Scientist: The target is a HigA family addiction module antidote protein from an unclassified Hyphomicrobium.

Target sequence: MAMYKSLDGSDAAPLHPGEILRVDILPNLAMTPAELASHLGVPRAALDGLLSERSGITPNLAQRLGLVLGHGAHHWLALQMHYDLWKATEIQPDDIRPISWSRRSRTAHTGHTSAPAQ

Starting minibinder: PTVAEVFRELLERFGEDRRELRRDGQRLVAAGEFTEEYIEYIERRAARALAAVRARAEASGNLVEAQAEAEFILLEFDMRIDILRNKLEKLQ

Predicted complex (target, then binder):
Amino acid sequence: MAMYKSLDGSDAAPLHPGEILRVDILPNLAMTPAELASHLGVPRAALDGLLSERSGITPNLAQRLGLVLGHGAHHWLALQMHYDLWKATEIQPDDIRPISWSRRSRTAHTGHTSAPAQ
Amino acid sequence: PTVAEVFRELLERFGEDRRELRRDGQRLVAAGEFTEEYIEYIERRAARALAAVRARAEASGNLVEAQAEAEFILLEFDMRIDILRNKLEKLQ
Repeated sequence: MAMYKSLDGSDAAPLHPGEILRVDILPNLAMTPAELASHLGVPRAALDGLLSERSGITPNLAQRLGLVLGHGAHHWLALQMHYDLWKATEIQPDDIRPISWSRRSRTAHTGHTSAPAQ
Repeated sequence: PTVAEVFRELLERFGEDRRELRRDGQRLVAAGEFTEEYIEYIERRAARALAAVRARAEASGNLVEAQAEAEFILLEFDMRIDILRNKLEKLQ
């Protein structure tokens, strides 16, 4: 009972893009979060949600981040995509199975006649 | 191909990026801009993430997905290295 297992290997989990903004970028800008939100053209609450990792980067926000901060919109979206894919595996049912796409043609080479007619 | 064959190039790229991080990070720490603990944290985080992806690939055999996931990890790591490089250039 004493030790709770760290779920999903949190040390290996993808970074939320909000961490990069909060830890790496904002401390190196000579502006407040409110000023950054103004430059991005978004409400302060929207930026706060991202900085606290409560919300993610939409494609529109990625374009704004790329224009204002650089690194390219696709870079910002790729960070968010990676986090989202990891997050989705936490709640996905484990009983989903692939379908067979390539098996339908197993008799295609032999045409419309197969195995014993009778 | 084997997991080892797929990951050889990825690990070479990671090794090059780690050396750049350590070089630039040492200079930034000496300048008081970052801590040694922070530089070690971002390196260790990327290394553990890549190791976890490799372990899952060895268990599942899904090398295409593993390679894609490893590329995202390197993208994230490279972005952090670019930020440090830009900071170092401003100090010079």

Colleague: Every structure and every change in binding here is computed, not measured.

Scientist: What's the likely effect of Tyr38Gln+Arg45Glu+Leu75Arg+Arg80Lys in the binder?

Colleague: Likely a large loss in binding. Originally, binder Tyr38 and Arg80 engage target Asp24, and Arg80 also pairs with target Glu19. The variant can't be placed reliably. Arg45Glu may bring negative charge too near this acidic surface, but no replacement is isolated.

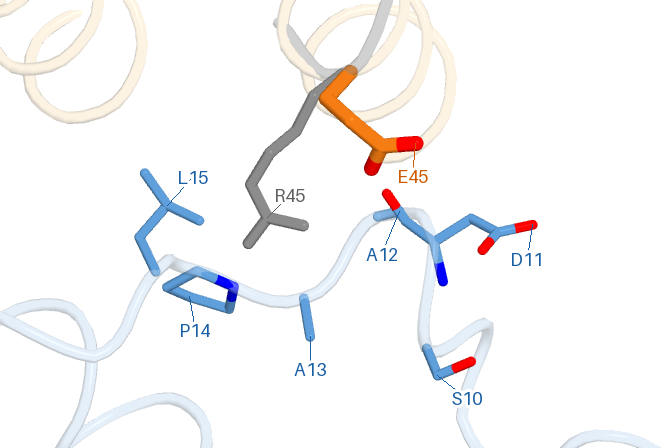
Arg45Glu overlaid on the earlier pose near target Asp11, Ala13 and Leu15, with the old side chain gray, the new orange and the target blue. Each close-up shows one of several predicted models, with close polar atoms joined by dashes; the description keeps to bonds found in a majority of the models.

Scientist: How does Leu75Ser alter recognition of the target?

Colleague: Predicted recognition worsens. Binder Leu75 rests against target His75, a contact serine may be too small to keep, though the variant's placement is uncertain.

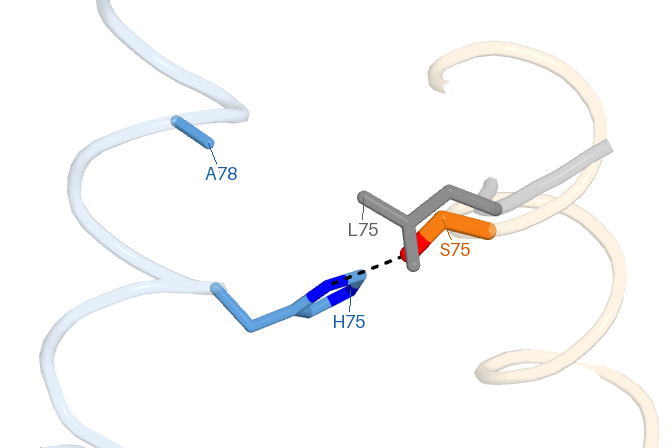
Leu75Ser beside target His75 and Ala78.

Scientist: True or false: Met79Phe binds about as well as the starting design?

Colleague: False; it is predicted to bind better and becomes the incumbent. Phenylalanine keeps methionine's contacts with target His71, Trp76 and Leu79 and adds His75. The ring probably fills this largely aromatic patch more fully.

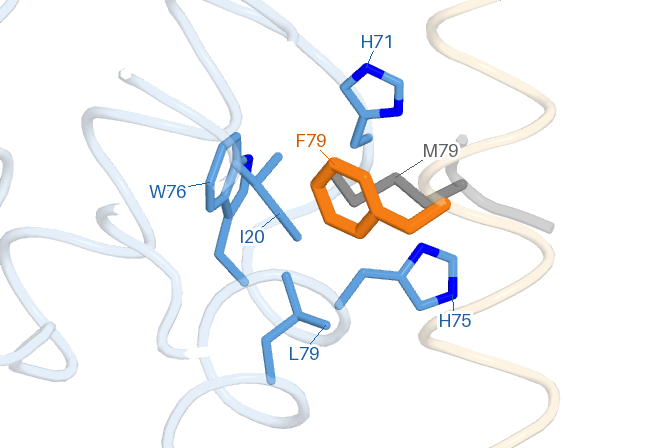
Met79Phe among target His71, His75, Trp76 and Leu79.

Scientist: Does Glu37Leu+Arg45Met lose affinity?

Colleague: Yes, predicted affinity falls sharply, and no dependable pose emerges. Binder Glu37 has no consistent partner, whereas Arg45 hydrogen-bonds to the backbone of target Ala13. Methionine's side chain can't donate that bond, making it the likelier culprit.

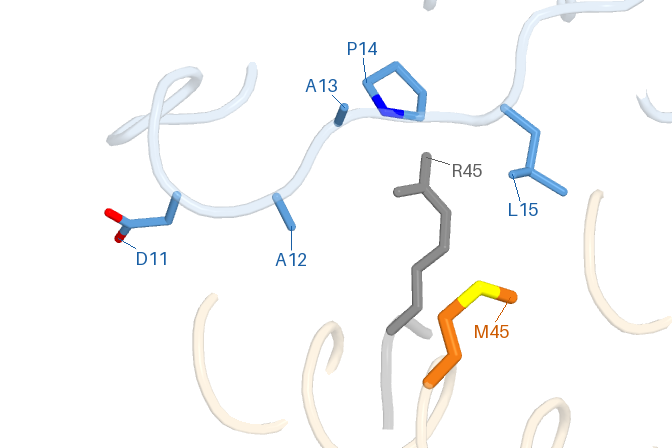
Arg45Met near target Ala13, Pro14 and Leu15.

Scientist: Would Ile73Val make binding worse or better?

Colleague: Better, by prediction, so it carries forward. Either side chain only grazes target His82. A hydrogen bond appears elsewhere, between binder Glu37 and target Tyr4, but the local contacts don't explain the gain.

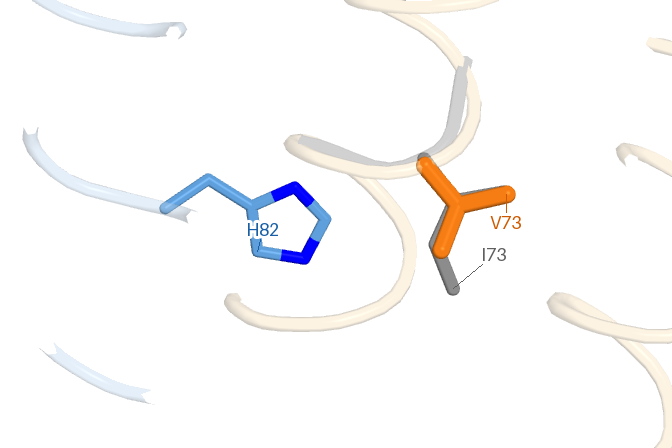
Ile73Val beside target His82.

Scientist: What's the likely effect of Tyr38Lys+Arg48Ala?

Colleague: Likely a loss in binding, so the incumbent stays. Lysine replaces tyrosine's hydrogen bond to target Asp24 with a salt bridge, while alanine gives up arginine's bridge to target Asp11. The binder shifts and its Glu37 leaves target Tyr4; these losses may outweigh the new contacts.

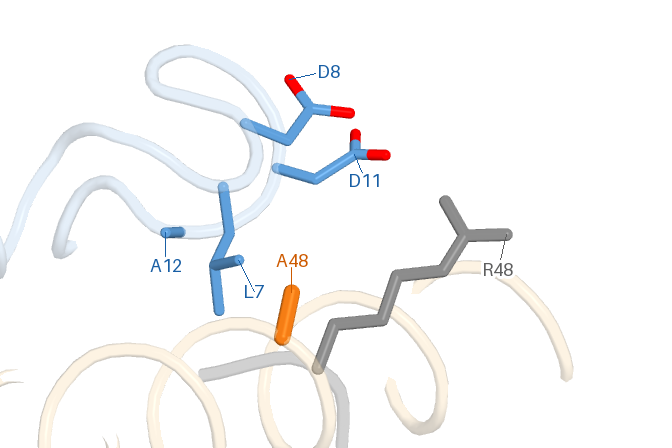
Arg48Ala near target Leu7, Asp11 and Ala12.

Scientist: How does Tyr38Lys+Arg48Ala+Leu84Val+Glu89Arg alter recognition?

Colleague: Predicted recognition improves, and all four replacements are kept. The same salt bridges are traded, but binder Lys38 now preserves tyrosine's packing against target Tyr4. Only Leu84Val+Glu89Arg separates this from the previous step. Neither position steadily contacts the target, before or after, so their joint effect is presumably indirect.

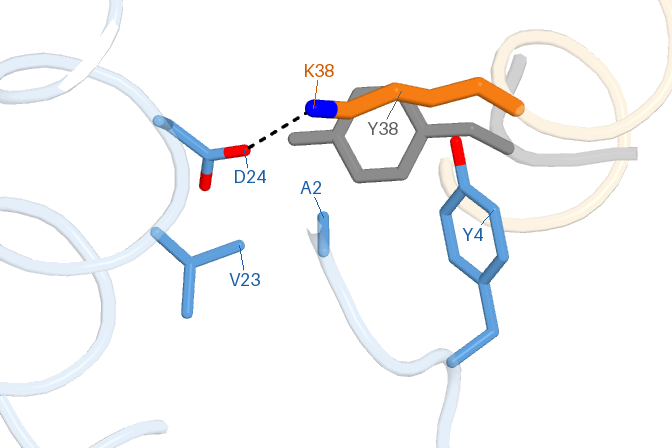
Tyr38Lys near target Tyr4, Val23 and Asp24.

Scientist: True or false: Arg45Asn+Ala48Leu+Phe72Gln+Arg80Lys and the incumbent bind about equally?

Colleague: False; the variant is predicted to bind far worse, with no clear docking position. In the incumbent, Arg45 bonds to the target backbone at Asp11 and Ala13, Phe72 covers target Ala78, Met81 and His82, and Arg80 pairs with target Asp24. Disturbing any of these could contribute.

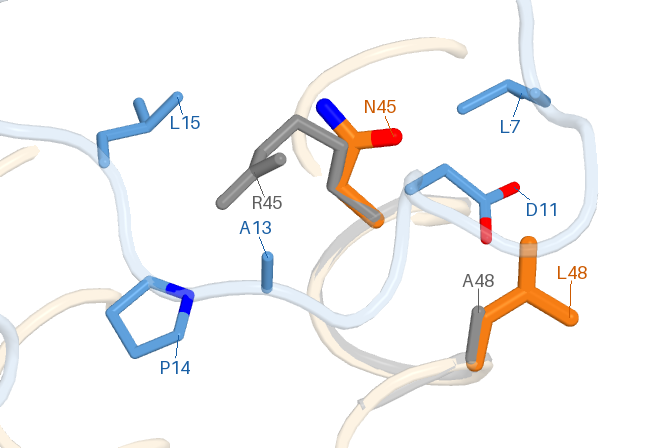
Arg45Asn+Ala48Leu overlaid on the earlier pose near target Leu7, Asp11 and Ala13.

Scientist: Does Leu75Ile+Glu76Ile+Phe79Met+Lys90Arg lose affinity?

Colleague: Yes, a large loss is expected, and the arrangement becomes uncertain. The ring at binder position 79 goes, and isoleucine can't reproduce Glu76's hydrogen bond to the backbone of target Leu15. The individual effects can't be separated.

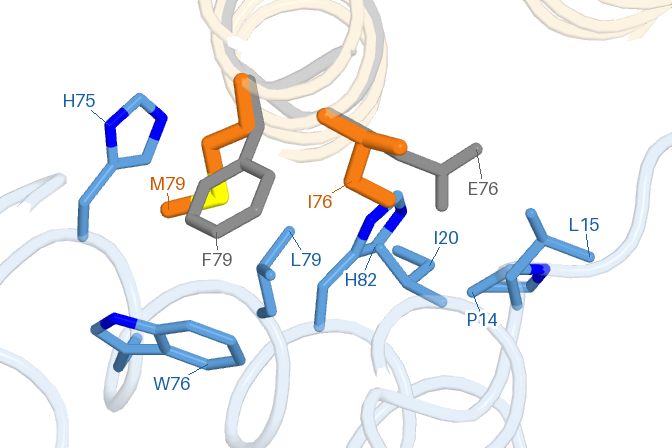
Glu76Ile+Phe79Met overlaid on the earlier pose near target Leu15, Trp76 and Leu79.

Scientist: Would Leu75Phe make binding worse or better?

Colleague: Neither, in the prediction, so it isn't kept. Like leucine, the ring lies against target His75 and Ala78, and it also reaches Leu79. Polar contacts rearrange elsewhere, and the extra bulk brings no evident net benefit.

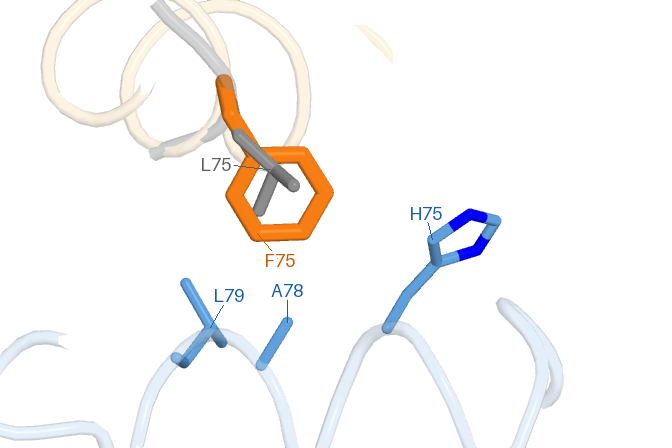
Leu75Phe beside target His75, Ala78 and Leu79.

Scientist: What's the likely effect of Thr35Ile+Phe72Gln+Glu76Met+Lys90Ser?

Colleague: Likely a large loss in binding, without a trustworthy pose. Binder Thr35 and Lys90 only skim the target. Suspicion therefore falls on losing the Phe72 ring against target Ala78, Met81 and His82, or on placing methionine near target Leu15.

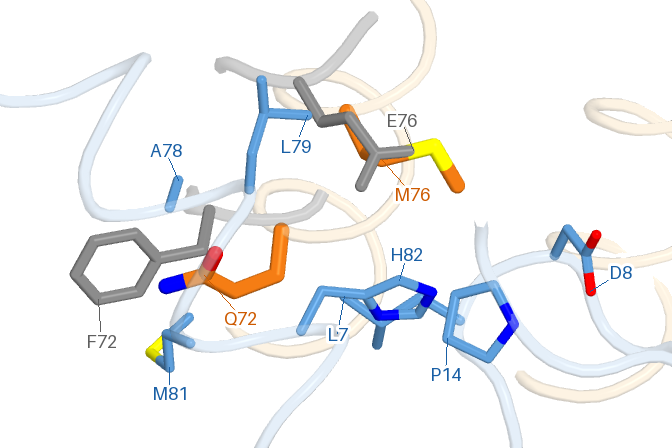
Phe72Gln+Glu76Met near target Ala78, Leu79, Met81 and His82.

Scientist: How does Ala48Ile+Phe79Met alter recognition?

Colleague: Predicted recognition worsens greatly. Isoleucine reaches target Leu7, but methionine lacks the ring's contact with target Ile20, and binder Glu76 loses its bond to target Leu15. This fits a preference for phenylalanine, although Ala48Ile may share the blame.

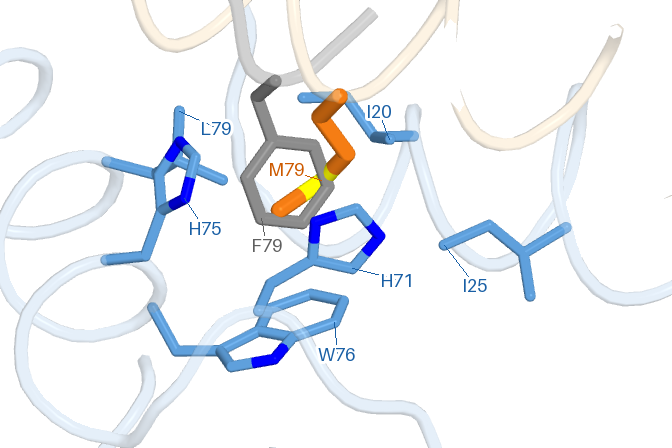
Phe79Met among target Ile20, His71, His75, Trp76 and Leu79.

Scientist: True or false: Leu75Arg+Glu76Gly and the incumbent bind about equally?

Colleague: False; the variant is predicted to bind better and becomes the incumbent. Arginine gives up leucine's contacts with target His75 and Ala78, and glycine hardly reaches glutamate's partners, target Leu15 and Leu79. Elsewhere, binder Tyr41 gains hydrogen bonds to target Glu19 and the Ser6 backbone, while binder Lys38 swaps target Asp24 for the Val23 backbone. Perhaps the pair lets the binder's second helix settle more favorably.

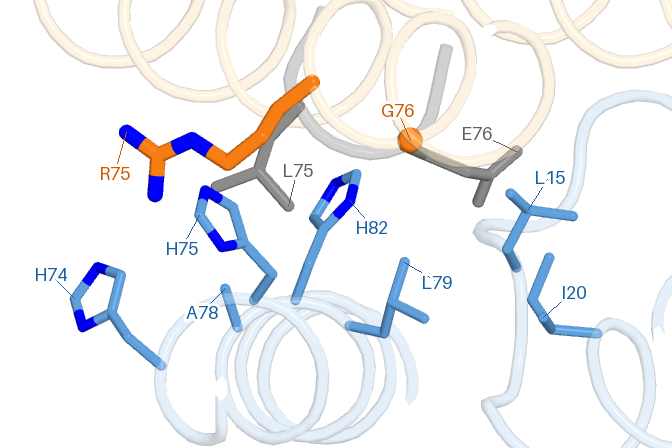
Leu75Arg+Glu76Gly near target Leu15, His75, Ala78 and Leu79.

Scientist: Does Arg80Lys+Lys87Val lose affinity?

Colleague: Yes, computed affinity drops steeply. Binder Arg80 bridges target Glu19 and Asp24, whereas lysine bridges only Asp24. Valine still touches target Asn28 but loses the hydrogen bond to it. Arginine's broad charged group probably suits the paired acids, though either loss could matter.

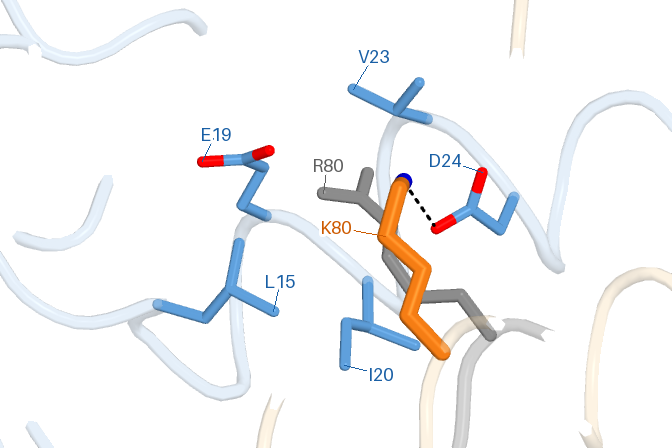
Arg80Lys near target Leu15, Glu19, Ile20 and Asp24.

Scientist: Would Tyr41Phe make binding worse or better?

Colleague: Far worse, by prediction, with no convincing pose. This removes only the hydroxyl of a tyrosine that hydrogen-bonds to target Glu19 and the Ser6 backbone, suggesting that those bonds anchor the incumbent.

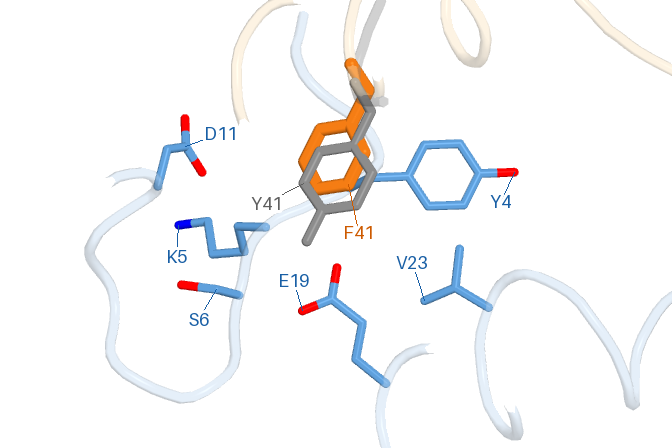
Tyr41Phe overlaid on the earlier pose near target Tyr4, Ser6 and Glu19.

Scientist: What's the likely effect of Glu37Ala+Glu69Asp+Phe79Leu+Arg80His?

Colleague: Likely a large loss in binding, and the new contacts can't be assigned. Leucine offers no ring to the patch around target Trp76, and histidine, shorter and mostly neutral, is poorly suited to bridging target Glu19 and Asp24. Both are plausible causes, but neither is isolated.

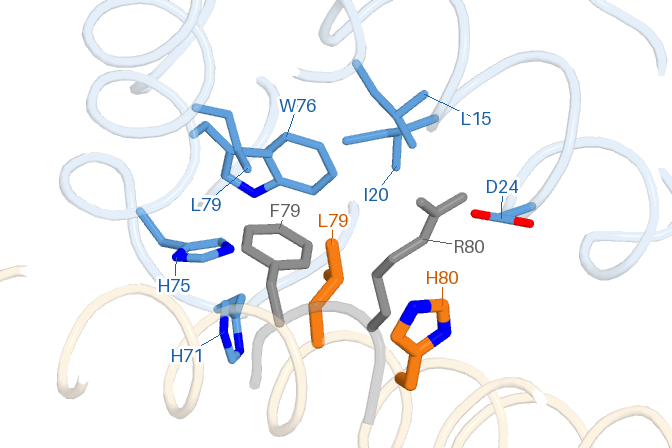
Phe79Leu+Arg80His near target Ile20, Asp24, His71 and Trp76.

Scientist: How does Asn86Arg alter recognition?

Colleague: Predicted recognition is about unchanged, so the incumbent stays. Arginine leans against target His71, which asparagine merely brushes, but that contact apparently adds little.

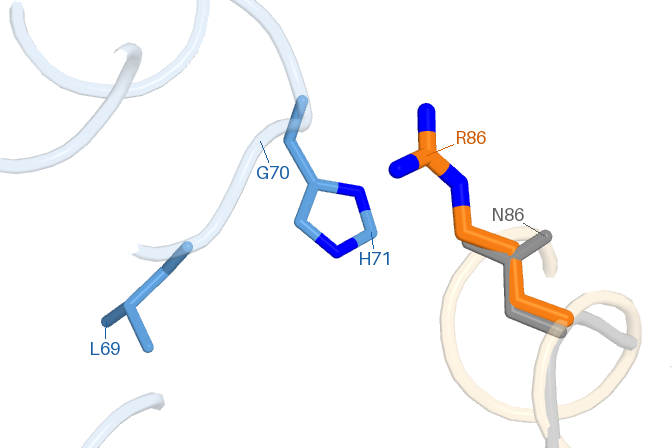
Asn86Arg beside target Leu69, Gly70 and His71.

Scientist: Which design comes out best overall?

Colleague: The one carrying Tyr38Lys+Arg48Ala+Ile73Val+Leu75Arg+Glu76Gly+Met79Phe+Leu84Val+Glu89Arg. It is predicted to bind far better than the start, with a well-defined modelled interface.

Its sequence: PTVAEVFRELLERFGEDRRELRRDGQRLVAAGEFTEEKIEYIERRAAAALAAVRARAEASGNLVEAQAEAEFVLRGFDFRIDIVRNKLRKLQ

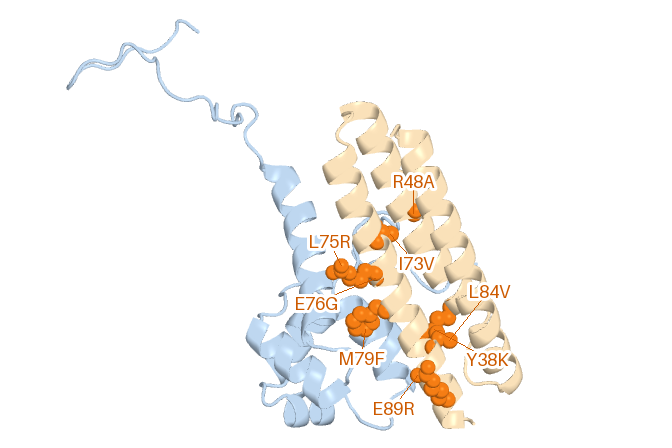
The final complex, with the target pale blue, the binder pale orange and side chains that differ from the start as orange spheres.

Scientist: So what does this target want from a binder?

Colleague: On the binder's third helix, the predictions favor an aromatic ring at 79, set against target Ile20, His71, His75, Trp76 and Leu79. They also favor keeping Phe72 against target Ala78, Met81 and His82, Arg80 between target Glu19 and Asp24, and Lys87 bonded to target Asn28, though that evidence comes from combined replacements.

On the second helix, they favor Tyr41 with its hydroxyl, and a long, positive hydrogen-bond donor at 45, where arginine reaches target Glu19 and the backbone of Asp11 and Ala13. Binder Arg44, Asp82 and Ile83 also contact the target, but no step tests them.

The predictions argue against removing those rings, shortening or neutralizing binder Arg45 and Arg80, or making Leu75Ser alone. Other choices depend on their company: Tyr38Lys+Arg48Ala is favored with Leu84Val+Glu89Arg but not without, and Leu75Arg+Glu76Gly is supported only as a pair.